A leucine in one of the target's loops, approached from both ends of the binder chain, is the landmark of this site. Around it, the site takes in a hydrophobic patch on the target's helices and a proline-rich stretch. The target is a TIGR03086 family metal-binding protein from Actinomycetes, possibly a single domain of it, and the binder is a three-helix minibinder of 64 residues.

Target sequence: MVSLVKQNSGGKFVFDLRPACQRMIDVVAGITDGQLAGGTPCDDFTVAGLLAHVDAAAVRLAAVTRGEAAEPQGVSPRELIGHHVRALATAWQEPSAWQGSTDLGLELANEVWGRIALTEMVVHGWDLATATGQPFDVPEPTLRGCLEYLTEFLPKLPAPARSPWGTAVPVSPDAPLLDRVIGMAGRKP

Starting binder sequence: MDEDAAFALATIDLNFSNDAPDIDRKIEALEALADQLEEKGDPPGYRVARRRLEAVREERERQR

Predicted complex (target, then binder):
């Protein structure tokens, strides 16, 4: 994978998941019990449902770096979800995590696994923040990585398989980069 | 199976849970992917999508 800003690590390609994961941790910690039943911009997910999805994504995608399949044990409390998101960031800080492919019944380049993880944390972090009245921001290189992924990979999916993302919403090319990412992910910014 | 099929299957597995009501949407997504792979002419991808679809349908039956 090539980012809009090449990370120089001997020709290796690396995204830094830490900013997105930290923002997700902060958002998750800021959710109150009273908000759990509320809706989110991610169609058909309540806040509670989206937290469970984020938890599963964090556990599964961290385990990819170890060549393992993994699932959360039941419904995780928000503090544990934060721990799982931090573990995801840590797992993908190793440059070697981005090299090669991992076959967990489906062989896919590790770079692609990692870009999935980056985008899951950014877009769903925005969904949760929006649903709960919290601010959301991540650095520009993070946003450009998400935009590249959404632009190049999601159109390959049939419509029902794109469901959490939806159909891209038109957004001005002059809009803030976050709004462009969110629109490509099928949400109104 | 080509990489696009692997990407699509991985994305479906990640984005849809086996818990109701999401499991019904997962089945719909897998049905659509299987149709796409059959039309495209990717027999190994089609077979994997069909096996995944059958497994998820069986899980839905177990939940009833």
């Amino acid at each position: 994978m090539v980012s809009l800003v090449k990370q120089n690590s001997g020709g290796k390609f690396v995204f830094d998941l830490r900013p997105a994961c930290q923002r997700m941790i902060d958002v998750v910690a800021g959710i109150t019990d009273g908000q759990l039943a509320g809706g989110t911009p991610c169609d058909d997910f309540t806040v509670a449902g989206l937290l469970a999805h984020v938890d599963a994504a964090a556990v599964r995608l961290a385990a990819v770096t170890r060549g393992e399949a993994a699932e959360p044990q039941g419904v995780s409390p928000r503090e544990l979800i934060g721990h799982h998101v931090r573990a995801l960031a840590t797992a993908w800080q190793e440059p070697s995590a981005w090299q090669g492919s991992t076959d967990l019944g489906l062989e896919l380049a590790n770079e692609v696994w990692g870009r999935i993880a980056l985008t899951e944390m950014v877009v769903h972090g925005w969904d949760l923040a929006t649903a709960t009245g919290q601010p959301f921001d991540v650095p520009e290189p993070t946003l450009r990585g998400c935009l590249e992924y959404l632009t190049e990979f999601l159109p390959k999916l049939p419509a029902p398989a794109r469901s959490p993302w939806g159909t891209a919403v038109p957004v001005s090319p002059d809009a803030p980069l976050l709004d462009r990412v969110i629109g490509m992910a099928g949400r109104k910014p | 199976m080509d990489e696009d099929a692997a990407f699509a299957l991985a994305t479906i597995d990640l984005n849809f849970s086996n818990d109701a009501p999401d499991i019904d949407r997962k089945i719909e997504a897998l049905e659509a992917l299987a149709d796409q792979l059959e039309e495209k002419g990717d027999p190994p991808g089609y077979r994997v999508a069909r096996r995944r679809l059958e497994a998820v349908r069986e899980e839905r039956e177990r939940q009833r």

All structures and outcomes here are computed, with nothing measured at the bench. Each candidate is made by mutating the reference, meaning the best binder so far.

## Candidate 1: N15D

N15D on the target: probably a wash. Binder Asn15, on helix 1, rests against target Pro164. Aspartate keeps that contact and hydrogen-bonds to target Trp165, but brings a negative charge close to target Glu120, while binder Arg25 loses its hydrogen bond to target Ser163. The gain and the costs may cancel, and the reference stays.

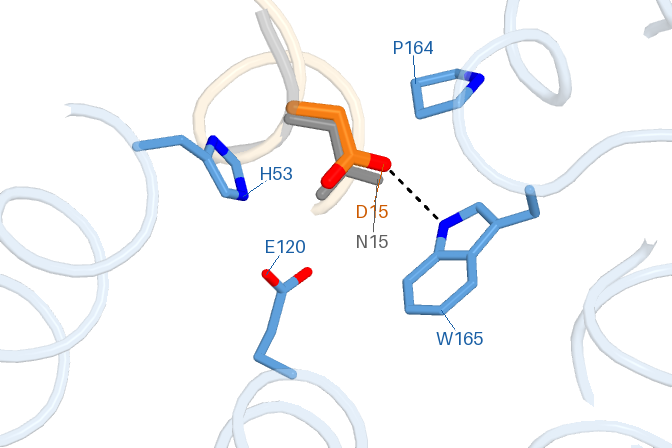
N15D, with the old side chain in gray, the new one in orange, and target His53, Glu120, Pro164 and Trp165 in blue. The close-ups each come from a single predicted structure, whose polar contacts are dashed; the text counts only contacts that most of the models share.

## Candidate 2: L33W

Set against the reference, the L33W variant has inferior predicted binding. Binder Leu33, on helix 2, lies against target Pro158, which tryptophan only grazes. The large ring probably fits poorly here, and contacts shift elsewhere too. Leucine stays.

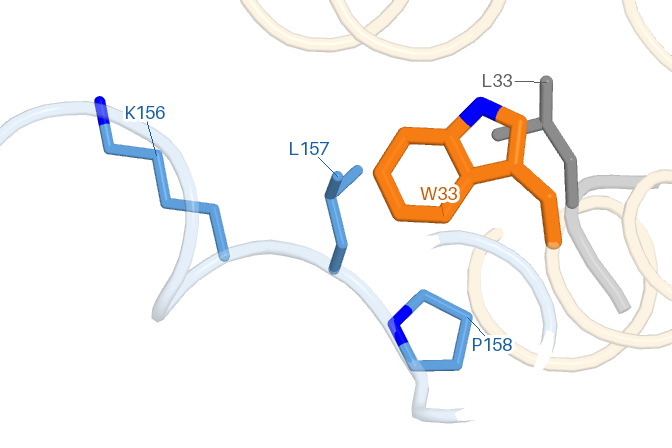
L33W beside target Lys156, Leu157 and Pro158.

## Candidate 3: A8Y/E28M

The binder with A8Y/E28M is predicted to underperform the reference by a wide margin. Binder Ala8 just brushes target Leu157, and binder Glu28 leans on target Pro160. The mutant cannot be placed reliably on the target, so its contacts are unknown. Crowding by tyrosine is plausible, but neither mutation is tested alone, and both are dropped.

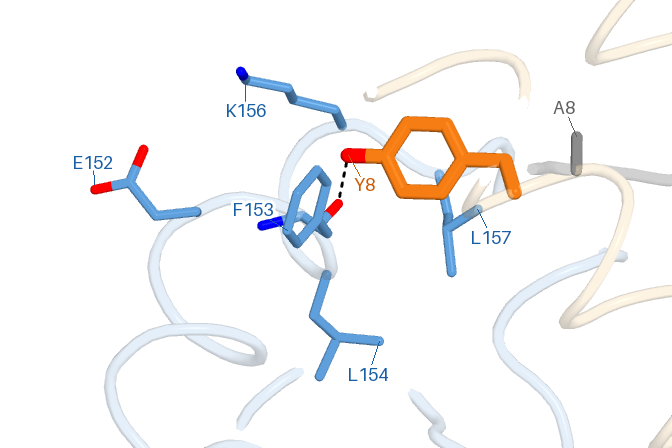
A8Y near target Phe153, Lys156 and Leu157.

## Candidate 4: A29R

With A29R, predicted affinity for the target falls sharply. Binder Ala29 tucks helix 2 against target Pro160 and Ala161, whereas the arginine variant has no trustworthy bound structure. A long, charged side chain probably cannot fit where a methyl group sits, and alanine is retained.

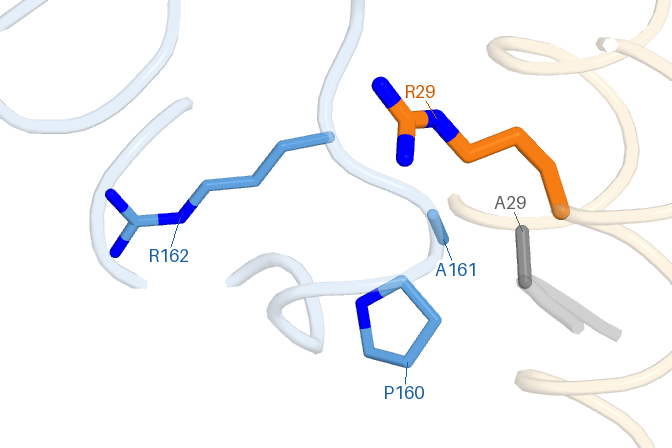
A29R with target Pro160, Ala161 and Arg162.

## Candidate 5: D24E

D24E on the target: probably no real change. Neither acid makes lasting contact with the target from this spot on helix 2. Binder Phe16 loses touch with target Ala161 at no evident cost, and the reference stands.

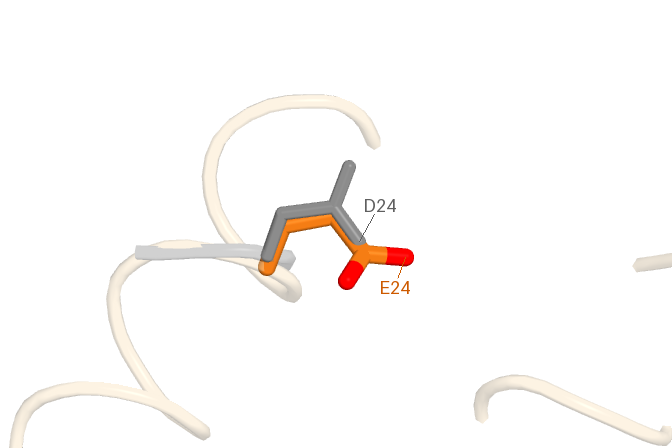
D24E, with no target residue near enough to draw.

## Candidate 6: F7W

Compared with the reference, the F7W variant shows far superior predicted binding. Binder Phe7, on helix 1, sits among target Val112, Ile116, Tyr149, Phe153 and Leu157. Tryptophan keeps these partners and adds a hydrogen bond to Tyr149, although binder Thr11 comes away from target Leu157. The indole probably fills this hydrophobic patch better while offering an NH group that phenylalanine lacks. This candidate becomes the reference.

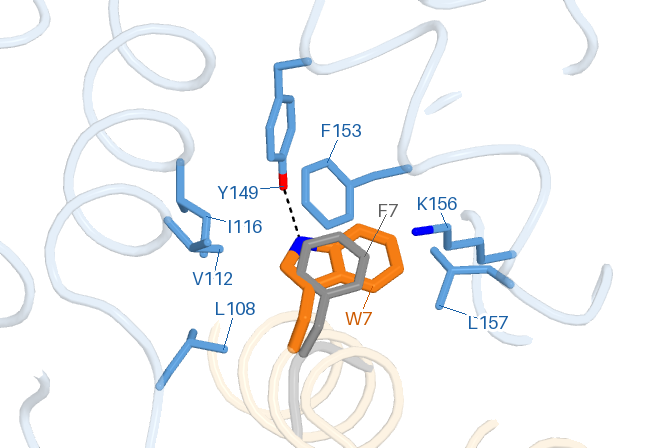
F7W among target Val112, Ile116, Tyr149, Phe153 and Leu157.

## Candidate 7: W7Y/I12W

The binder carrying W7Y/I12W is expected to fall far short of the reference. It gives up the indole at target Tyr149 and enlarges binder Ile12, which adjoins target Ala161. No dependable complex emerges, so contacts cannot show which mutation is responsible. Neither is kept.

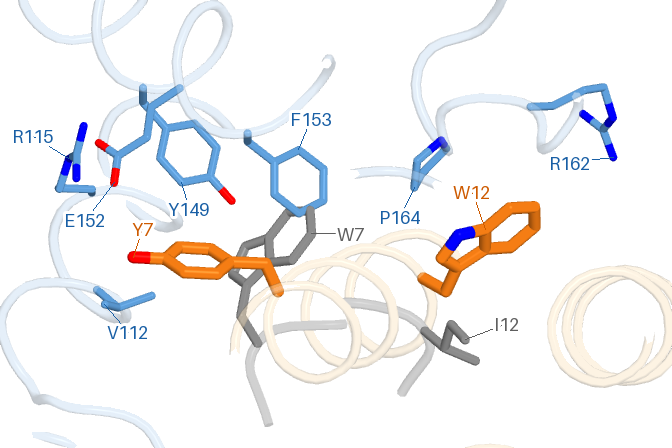
W7Y/I12W with target Val112, Tyr149, Phe153, Arg162 and Pro164.

## Candidate 8: A10I

Given A10I, affinity is expected to increase. Binder Ala10, on helix 1, reaches only target Trp113, while isoleucine also reaches target Leu106 and Leu108. Binder Trp7 picks up Leu108 as well, though binder Leu14 parts from target Ala57 and Glu120. The branched side chain seems to fill nonpolar space that alanine leaves open. A10I joins F7W in the reference.

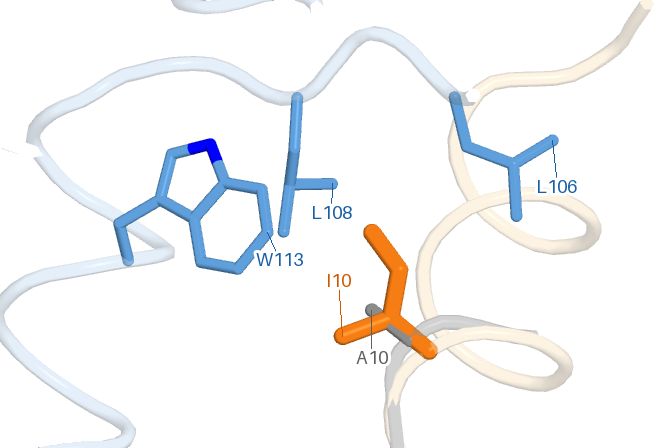
A10I beside target Leu106, Leu108 and Trp113.

## Candidate 9: Q36R

Q36R on the target: probable impairment, and a large one. Like binder Gln36 on helix 2, arginine hydrogen-bonds to the backbone of target Lys156 and lies against target Pro158, so the contacts do not explain the drop. A positive charge near that lysine may be unfavorable. Glutamine remains.

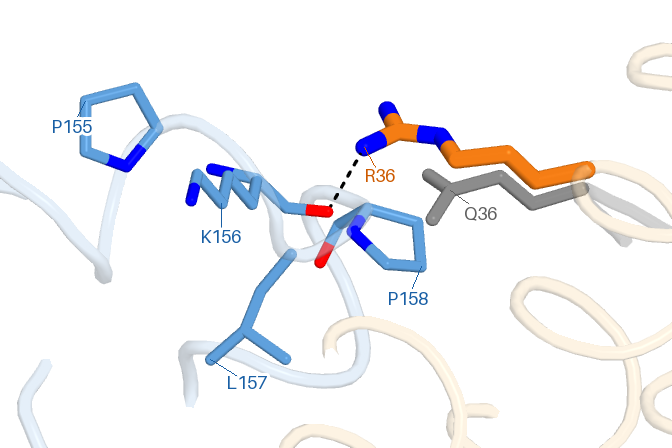
Q36R near target Pro155, Lys156, Leu157 and Pro158.

## Candidate 10: M1V/V48E

Weighed against the reference, the M1V/V48E variant is superior in computed binding. At the binder's N-terminus, valine takes over methionine's contact with target Leu106. On helix 3, binder Val48 hardly reaches that leucine, but the longer glutamate settles against it. Binder Ala6 also meets Leu106, and binder Leu14 regains target Ala57 and Glu120. Fuller enclosure of Leu106 may explain the gain, though neither mutation can be credited alone. Both enter the reference.

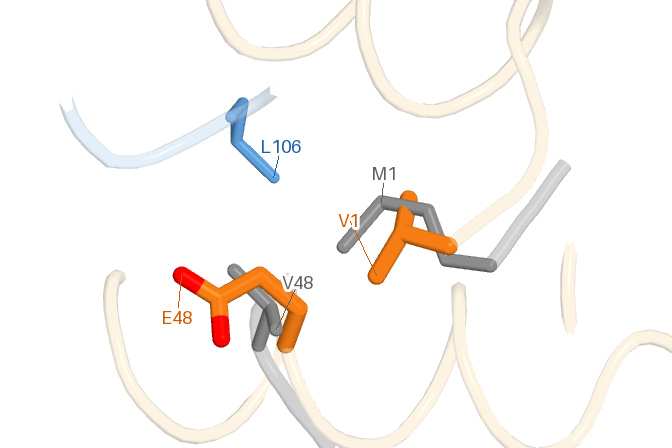
M1V/V48E with target Leu106.

## Candidate 11: W7F/N15Q

The binder with W7F/N15Q is predicted to trail the reference. Phenylalanine stays in the hydrophobic patch but cannot hydrogen-bond to target Tyr149. Binder Gln15 keeps target Pro164 and adds a hydrogen bond to target Glu120, while binder Leu14 and Phe16 lose contacts. Candidate 6 makes the missing indole the likelier cause, although this pair does not separate the effects. The reference holds.

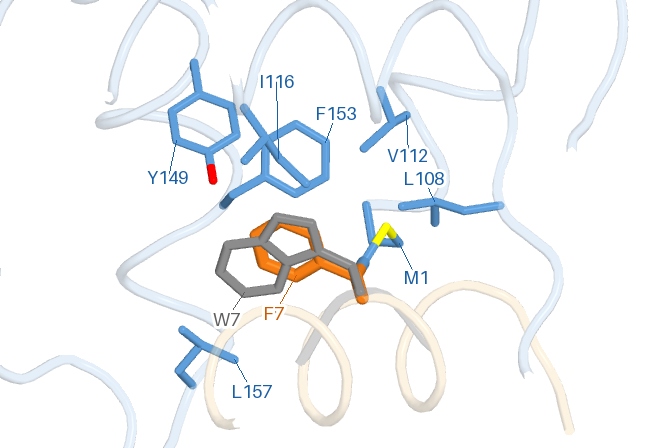
W7F among target Val112, Ile116, Tyr149, Phe153 and Leu157.

## Candidate 12: E28L

With E28L, modelled affinity stays about where it is. Binder Glu28 rests on target Pro160, and leucine only skims it, suggesting that this contact contributes little. The mutation is not carried forward.

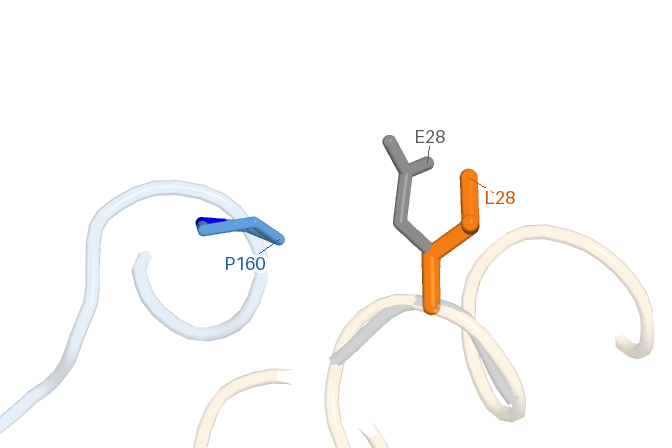
E28L next to target Pro160.

## Candidate 13: E54A

E54A on the target: a probable tie. Binder Glu54, on helix 3, has no persistent target contact, and neither does alanine, which likely explains the indifference. The reference is unchanged.

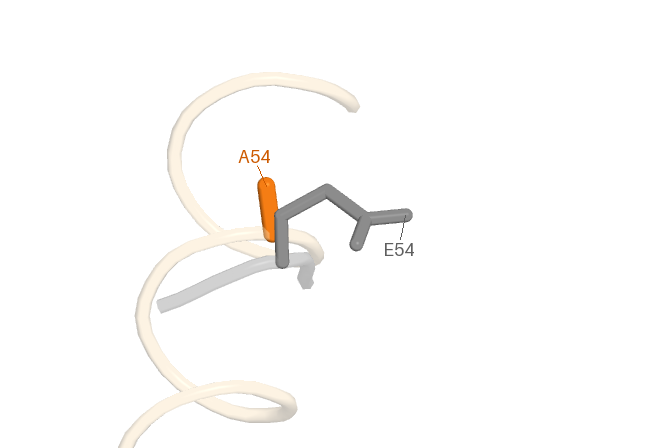
E54A, with no target residue within drawing range.

## Candidate 14: W7Q

Next to the reference, the W7Q variant is inferior in predicted binding. Glutamine preserves the hydrogen bond to target Tyr149 and touches target Val112 and Phe153, but loses tryptophan's packing against Ile116, Tyr149 and Leu157. The hydrogen bond alone therefore seems insufficient without a broad nonpolar ring. Tryptophan stays.

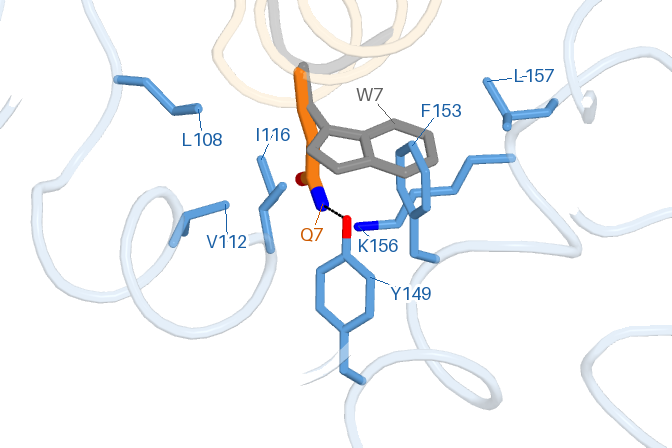
W7Q with target Val112, Ile116, Tyr149, Phe153 and Leu157.

## Candidate 15: V1S/W7F

The binder bearing V1S/W7F is expected to underperform the reference. Serine lets go of target Leu106, and phenylalanine again forfeits the hydrogen bond to target Tyr149. Either loss may contribute. Binder Leu14 also leaves target Ala57 and Glu120, but the same shift accompanies the gain in candidate 8, making it a weak explanation. Both mutations are discarded.

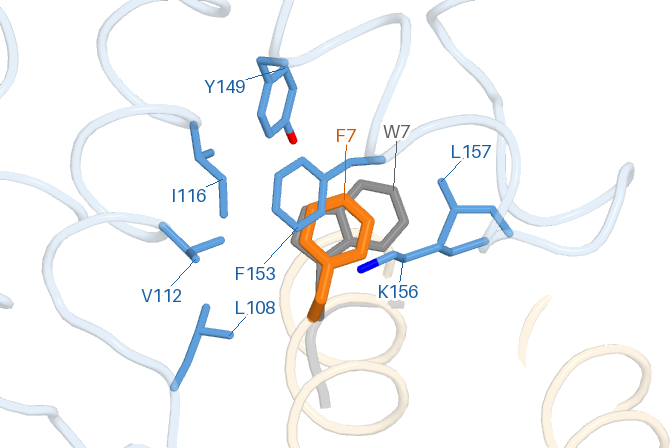
W7F beside target Ile116, Tyr149, Phe153 and Leu157.

## Candidate 16: Q36M

After Q36M, affinity is predicted to hold roughly steady. Methionine gives up glutamine's hydrogen bond to the target Lys156 backbone and lies along target Lys156, Leu157 and Pro158, while binder Trp7 also gains Lys156. The added packing may offset the lost bond. The reference keeps glutamine.

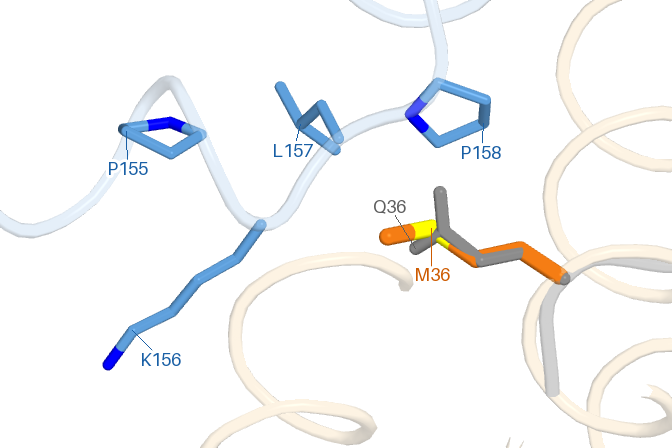
Q36M alongside target Pro155, Lys156, Leu157 and Pro158.

## What the target wants

The best design is candidate 10, which carries M1V/F7W/A10I/V48E. It is predicted to bind far better than the starting design, with a confidently modelled interface.

Final binder sequence: VDEDAAWALITIDLNFSNDAPDIDRKIEALEALADQLEEKGDPPGYREARRRLEAVREERERQR

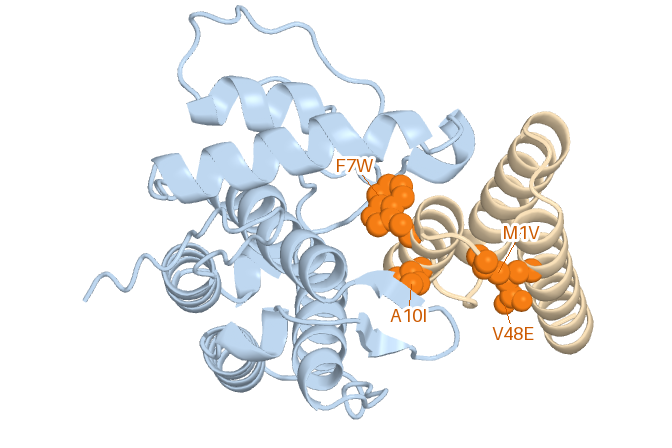
The final complex, with the target in pale blue, the binder in pale orange and the side chains that differ from the start as orange spheres.

Above all, the predictions favor tryptophan at binder position 7, where it both covers target Ile116, Phe153 and Leu157 and hydrogen-bonds to target Tyr149. Phenylalanine and glutamine each supply only part of that. One helical turn along, they favor isoleucine at position 10 against target Leu106, Leu108 and Trp113. Binder Val1 and Glu48, supported only as a pair, help surround Leu106.

Along the target's proline-rich stretch, the predictions favor leaving helix 2 much as it starts: small at binder position 29, leucine at 33, and an uncharged glutamine or methionine at 36. They disfavor arginine at 29 or 36, tryptophan at 33, and the pairs that put large aromatics at 8 or 12. The single mutations tried at binder positions 15, 24, 28 and 54 make little predicted difference, whereas every candidate that removes Trp7 does worse.